Side-chain changes in a nanobody against a cyanobacterial TfoX/Sxy family protein

The target is a TfoX/Sxy family protein from Cyanobacteriota, possibly a single domain of it: MDPEKVRFRDEMVRCLNQVAPVTARGMFGGYGLYCEGVMFALIAYNTLYFKVDDGNRQDYIDAGMGPFVYEGKGKPIQMSYYQLPETVLNEVPLLAEWVEKSHAAGRRAKQGKKGKRQKAKGRKQIQD

The starting nanobody, numbered sequentially rather than by an antibody scheme, is: EVQLVESGGGLVQAGGSLRLSCVASGITVSKATLAWYRQPPGNERDWVATITRRFKLYADSVKGRFTVSRDNAKNTLYLQMNSLEPEDTATYYCWDVKNDIWGQGTLVTVSS

Structure prediction before any mutation:
């Protein structure tokens, strides 16, 4: 393991643990970051990215931050994770707010998948 | 429009207790990230405590002595301060993190 990647991972986990119980799990090319079983962030190429949906995307756009993009098979794949501004990382209440929003975005993605299944089952039950 | 109004400050002896209140309008306290800061005389504002939907967070200097809480029915944020020390003397502010709105502050003076 590249020592610089391990040091960066450990520093980010320490910072994030100021505001939430965070663990890192290895993934291809980096780390996924989890709080209470929800992946809300990732680390790739020594850069920290937070989960984004329509609920928080504008915050990142306003800060001049862009999405994580990785080269897929012949084309770039834009993931729903945006680079965290350094100013947010350095102020505990801001970091806490942005972690909460990304955790909520992660929960919505899970609930959206669960909601599609429950909605389909609920429609069958109502119609039946 | 978001408004925050702090109250409950005053003069207290070292070892004493005070409870500060921050009454909010224009936001729902139960859903907000709110913070307490303090500004000691002649110094910059220092972070004290934060409450989120899920967590309560404290600066090391106040852990075990201060408790942040809220009353959702009154839309109010509290800071319970126990075992007060002279270095806790400051103007205390509440902050709505999302909207970047501060209250006017309430003065706490802790005497020896």
């Amino acid at each position: 393991m590249d020592p610089e990647k391990v040091r960066f991972r450990d520093e980010m986990v320490r910072c994030l643990n100021q505001v939430a119980p965070v663990t890192a799990r290895g993934m291809f090319g980096g780390y996924g970051l989890y709080c209470e079983g929800v992946m809300f962030a990732l680390i790739a190429y020594n850069t920290l990215y937070f989960k984004v949906d329509d609920g928080n995307r504008q915050d990142y756009i306003d800060a001049g931050m862009g999405p994580f993009v990785y080269e897929g098979k012949g084309k770039p794949i834009q993931m729903s994770y945006y680079q965290l501004p350094e100013t947010v990382l350095n102020e505990v209440p801001l970091l806490a707010e942005w972690v909460e929003k990304s955790h909520a975005a992660g929960r919505r993605a899970k609930q959206g998948k669960k909601g599609k299944r429950q909605k389909a089952k609920g429609r069958k039950q109502i119609q039946d | 429009e978001v408004q925050l109004v702090e109250s409950g400050g005053g003069l207290v002896q070292a070892g004493g207790s005070l409870r500060l209140s921050c009454v909010a309008s224009g936001i729902t306290v139960s859903k907000a990230t709110l913070a307490w800061y303090r500004q000691p005389p002649g110094n910059e504002r220092d972070w004290v405590a934060t409450i989120t939907r899920r967590f309560k967070l404290y600066a090391d200097s106040v852990k075990g002595r201060f408790t942040v809480s809220r009353d959702n029915a009154k839309n109010t944020l509290y800071l319970q301060m126990n075992s007060l020390e002279p270095e806790d003397t400051a103007t205390y502010y509440c902050w709505d993190v999302k909207n970047d709105i501060w209250g006017q502050g309430t003065l706490v003076t802790v005497s020896s």

All structures and effects on binding described here are computed predictions, and none has been measured.

The first round applies T33→A + T52→S + R53→S to the binder, where T33 hydrogen-bonds to target E97, T52 rests on target E100 and R53 grazes it. The modelled interface deteriorates sharply. A33 still touches E97 but has no hydroxyl to offer it, and neither serine holds a contact. Weaker engagement of these helix glutamates is a likely cause.

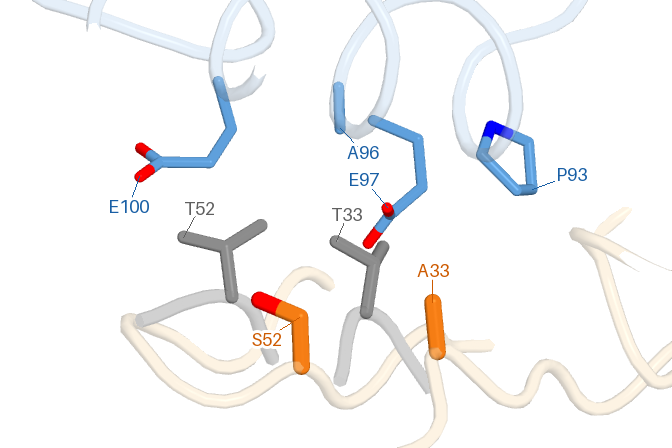
T33→A and T52→S by target E97 and E100, with old side chains gray, new ones orange and target residues blue. Throughout, dashed lines are the polar contacts of just the one model drawn; the text counts only contacts that most of the models share.

Round two tries R54→Y + W95→F + K98→H. In CDR2, R54 forms salt bridges with target E36 and E100; in CDR3, W95 lies on target P93 and L94, while K98 brushes target E97 and K101. The result is a much poorer modelled interface, with a shifted pose. Y54 hydrogen-bonds to E36 but carries no charge, and F95 leaves P93 and L94. Either loss could matter.

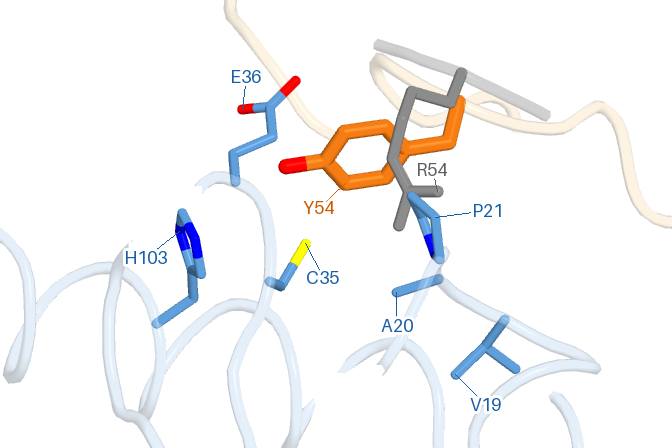
R54→Y near target P21, C35 and E36, with the old binder laid onto the new pose.

Next comes T33→R + R53→Y + R54→I + F55→L. The first three positions face the target's glutamates, and F55 covers target loop residues A20 and P21. The modelled interface deteriorates badly. The binder cannot be placed reliably, so no contacts are available to explain why.

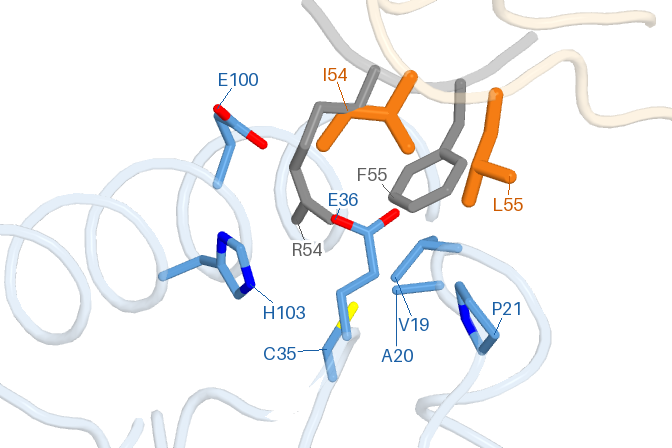
F55→L and R54→I near target A20, P21, E36 and E100.

Round four combines T28→D + F55→W + K56→R + L57→F. T28 and K56 have no lasting contacts, F55 sits on target A20 and P21, and L57 leans on target V19. Again the modelled interface is far worse. The pose is uncertain, leaving the individual effects unresolved.

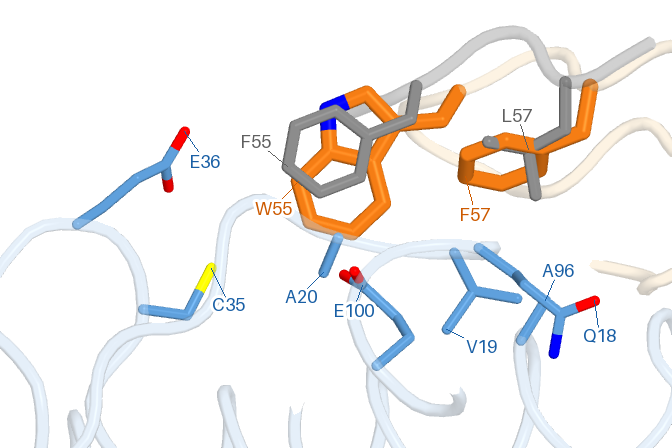
F55→W and L57→F near target Q18, V19 and A20.

Round five makes L57→F alone, replacing the leucine beside target V19. A severe deterioration of the modelled interface follows, with no dependable pose. This change could by itself account for the previous round, perhaps because a rigid ring fits poorly here.

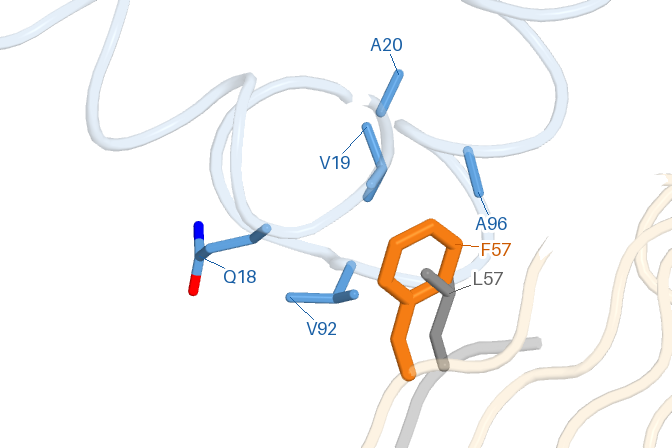
L57→F near target V19, V92 and A96.

In round six, F55→P + L57→P + K98→Y alters the residues on target A20, P21 and V19, along with the lysine skimming target E97 and K101. The modelled interface deteriorates greatly. The pose moves, putting P55 on V19, P57 on target V92 and Y98 on K101. Prolines restrict the backbone and may distort CDR2.

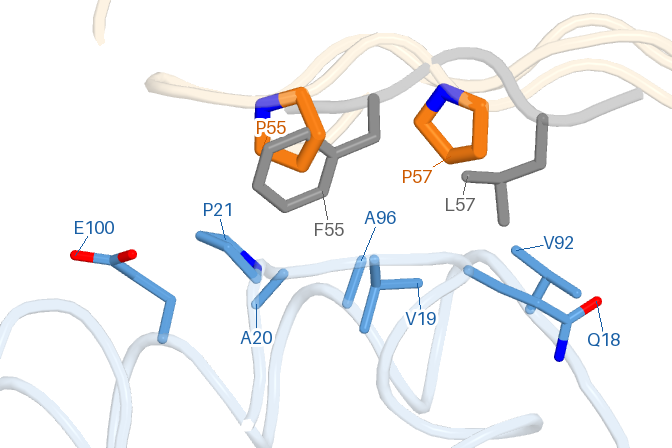
F55→P and L57→P near target V19, A20, P21 and V92.

Round seven tests F55→W, enlarging the ring over target A20 and P21. The modelled interface is essentially unchanged, and the starting design remains the running best. W55 keeps those partners and reaches target C35, suggesting room for a larger ring but little reward.

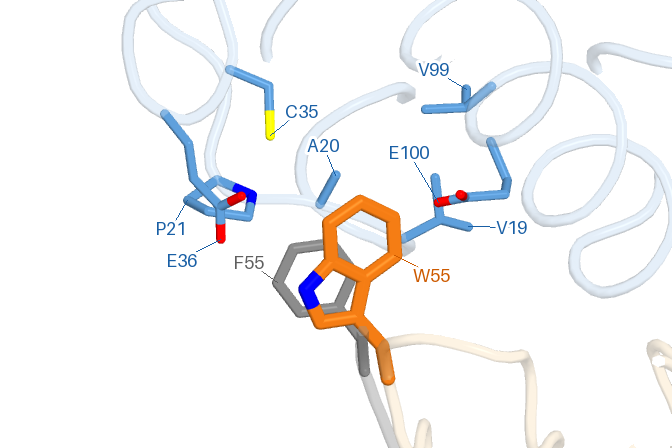
F55→W near target A20, P21 and C35.

Round eight, L57→I, reshapes the side chain against target V19. The modelled interface improves, and this design becomes the running best. I57 still touches V19, while binder R54 now also lies against target E100. Branching closer to the backbone may settle the loop, although the contacts say little.

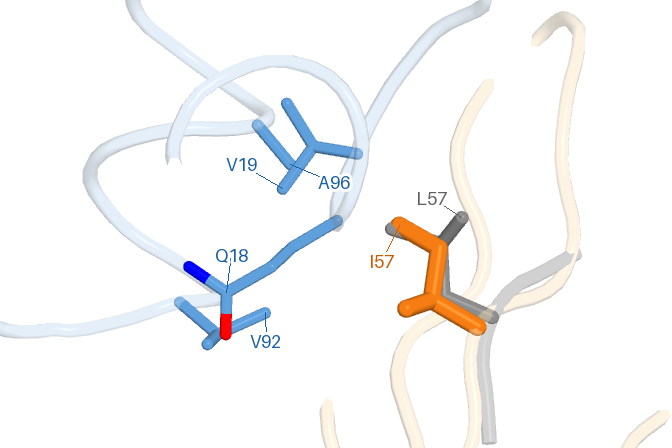
L57→I near target Q18, V19 and V92.

With I57 in place, round nine adds R53→D + R54→Y + W95→Y. R53 grazes target E100, R54 bridges target E36 and E100, and W95 covers target P93 and L94. The modelled interface suffers a large deterioration. D53 brings a negative charge near E100, Y54 substitutes hydrogen bonds for salt bridges, and Y95 loses hold of the target. Both charge and packing probably suffer.

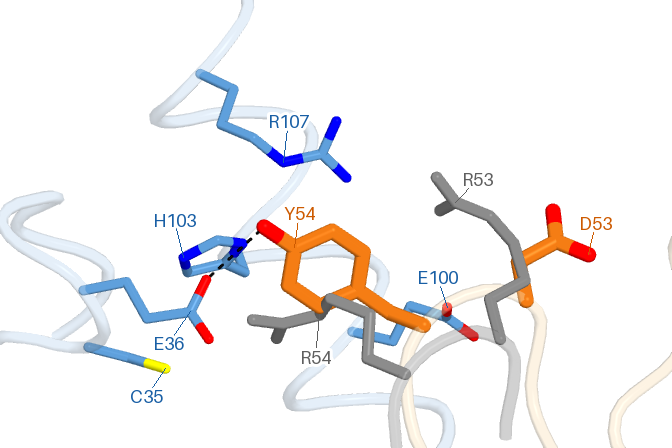
R54→Y and R53→D near target E36, E100 and H103.

Round ten makes T52→I + R53→N + F55→V, at two positions beside target E100 and one over target A20 and P21. The modelled interface falls well below the running best. I52 gains target A96, but V55 only skims target V19, and the unchanged R54 loses its salt bridges. Its neighbours may therefore help to aim it.

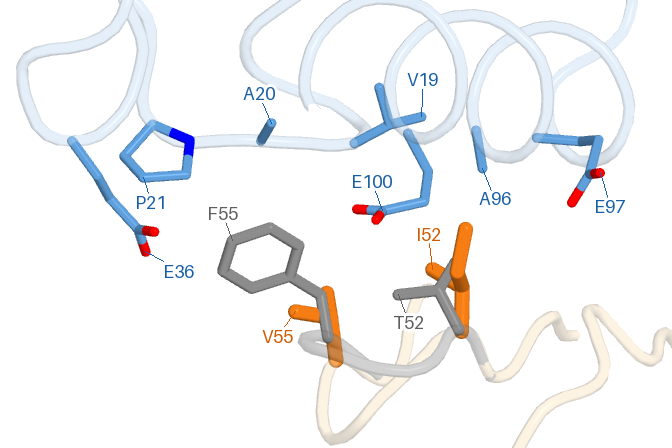
F55→V and T52→I near target V19, A96 and E100.

Round eleven introduces R54→Y + F55→G + I57→Y, replacing the binder's partners for target E36 and E100, A20 and P21, and V19, respectively. The modelled interface deteriorates steeply. G55 touches nothing steadily, Y54 spreads over A20 and P21, and Y57 lies on target Q18 and V19. Binder R53 takes over the bridge to E36, but T33, T50 and T52 lose packing, so the rearrangement seems to cost contacts elsewhere.

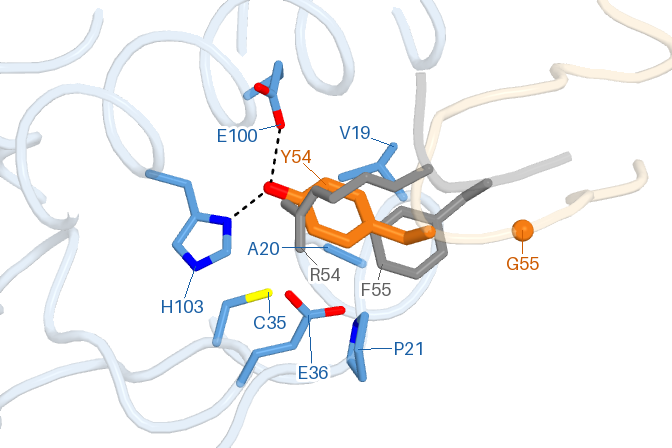
R54→Y and F55→G near target A20, P21, E36 and E100.

Round twelve, R53→Y + R54→I + F55→Y, replaces both arginines by target E100 and the ring on target A20 and P21. The outcome is a far weaker modelled interface. Y55 keeps its packing and hydrogen-bonds to target E36, but Y53 and I54 scarcely reach E100. The missing salt bridges are the likeliest explanation.

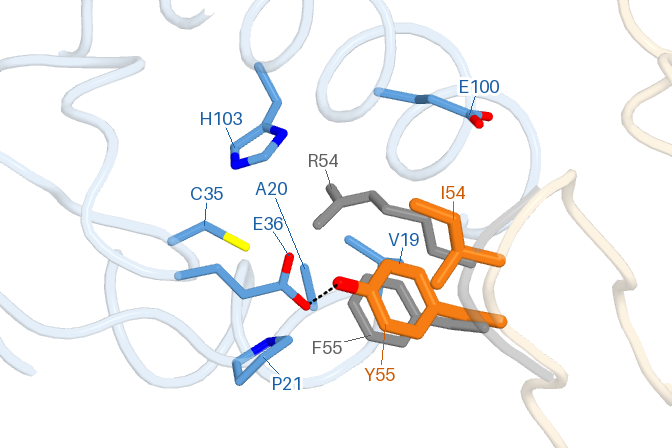
F55→Y and R54→I near target P21, E36 and E100.

In round thirteen the changes are T50→I + R53→K + I57→A, at residues that sit on target P93, graze target E100 and touch target V19, in that order. The modelled interface deteriorates heavily. I50 extends to target A96, K53 approaches the like-charged target R107, and A57 loses V19. Alanine may be too small here, though the changes cannot be separated.

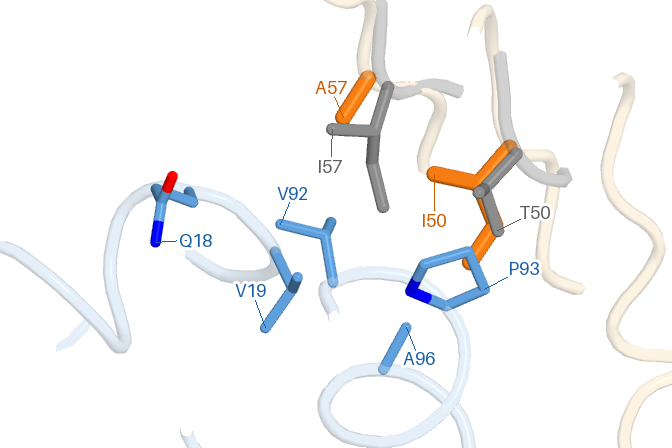
T50→I and I57→A near target V19, P93 and A96.

Round fourteen brings R53→K + F55→R + K98→T + N99→H. R53 and K98 only brush target E100 and E97, F55 covers target A20 and P21, and N99 has no stable partner. An improvement in the modelled interface makes this the running best. K53 forms a salt bridge with E100, despite the nearby target R107. R55 lies along target V19 and A20 and hydrogen-bonds to the backbone of target N17, T98 hydrogen-bonds to E97, and H99 stays free. The added polar contacts plausibly share the credit.

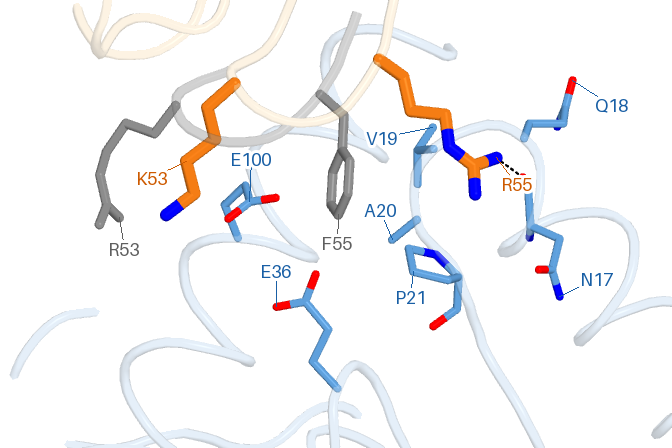
F55→R and R53→K near target N17, V19, A20 and E100.

From there, round fifteen makes T28→D + A32→S + I57→T. The two CDR1 residues have no steady contacts, while I57 now touches target V19 and V92. The modelled interface improves, and the running best takes on all three changes. T57 keeps V92 and hydrogen-bonds to the backbone of target Q18, and binder R54 gains a hydrogen bond to target H103. Threonine branches like isoleucine but adds a hydroxyl, which probably suits this spot. D28 and S32 make no stable contact, though they could act indirectly.

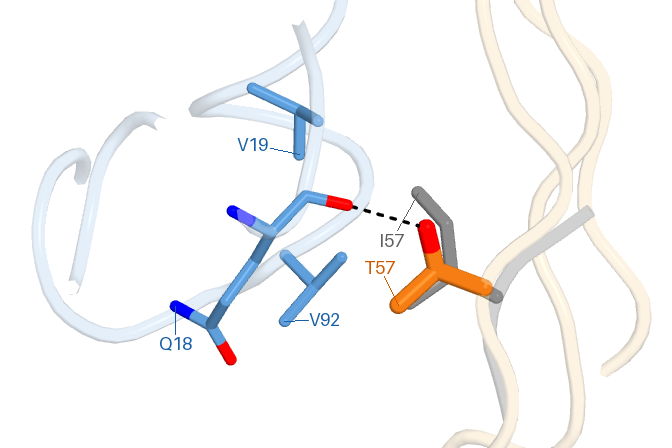
I57→T near target Q18, V19 and V92.

Round sixteen tests R54→N. The arginine by now bridges target E36 and E100 and lies against target A20, P21, C35 and H103. The modelled interface deteriorates drastically. N54 retains only E100, and binder R55 turns to E36, giving up target N17. Made alone, this change suggests that position 54 needs length, positive charge or both.

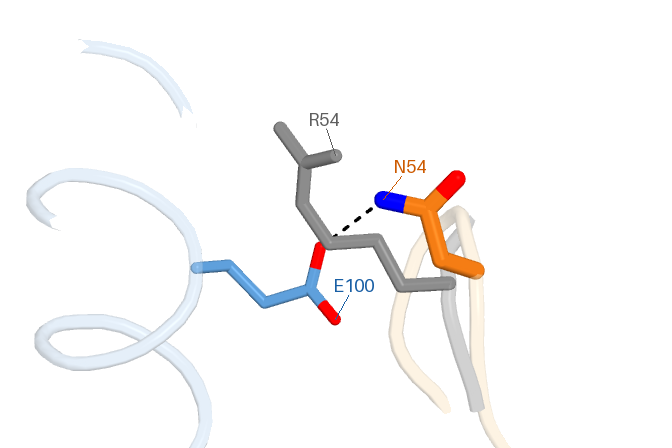
R54→N by target E100, with the old binder laid onto the new pose.

Round seventeen makes T52→Y, where the threonine lightly touches target V19, A96 and E100. The modelled interface is much worse for it. Y52 rests on E100, but the binder adopts a different pose, probably because the original one has no room for the ring.

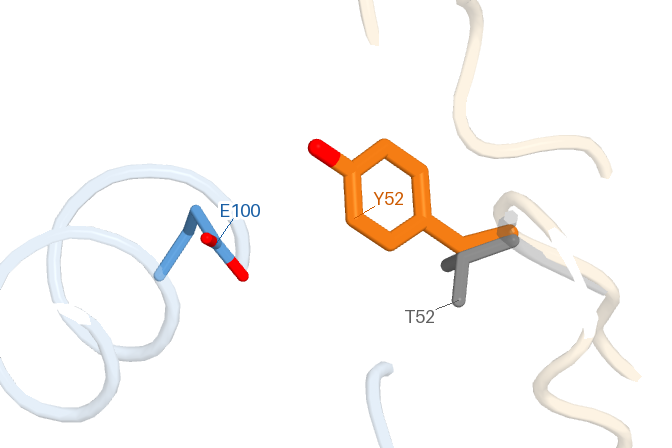
T52→Y by target E100, with the old binder laid onto the new pose.

The best design overall comes from round fifteen and carries T28→D + A32→S + R53→K + F55→R + L57→T + K98→T + N99→H. Its modelled interface is confidently placed and far better than the starting one: EVQLVESGGGLVQAGGSLRLSCVASGIDVSKSTLAWYRQPPGNERDWVATITKRRKTYADSVKGRFTVSRDNAKNTLYLQMNSLEPEDTATYYCWDVTHDIWGQGTLVTVSS

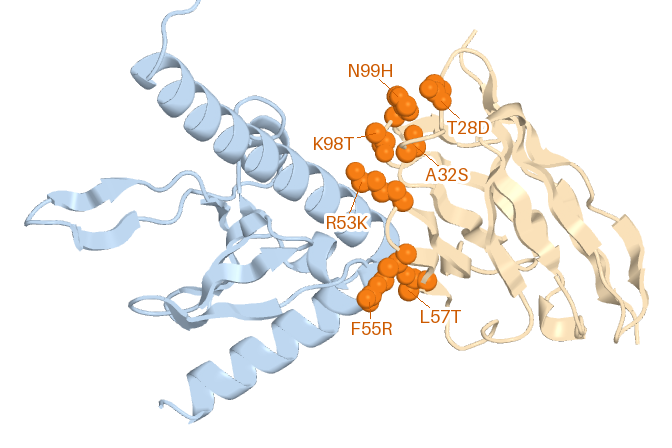
The final complex, with the target pale blue, the binder pale orange and side chains that differ from the start as orange spheres.

Against this target, the predictions favor a nonpolar core flanked by well-placed polar groups. Binder A35, Y37, W47, T50, W95 and V97 cover the target's V92, P93 and L94, and Y37 also hydrogen-bonds to target E91. The target's glutamates call for arginine at binder position 54, bridging E36 and E100, and for hydroxyls at 33 and 98, both bonding to E97. Along target N17 to P21, the preferred design has arginine at 55 and a compact, branched threonine at 57, each reaching the backbone, although both arrived with other changes. The clearest things to avoid, each tested alone, are tyrosine at 52, phenylalanine at 57 and asparagine at 54. Combinations that replace R54 or W95, put prolines in CDR2 or shrink 57 to alanine are also predicted to fare poorly.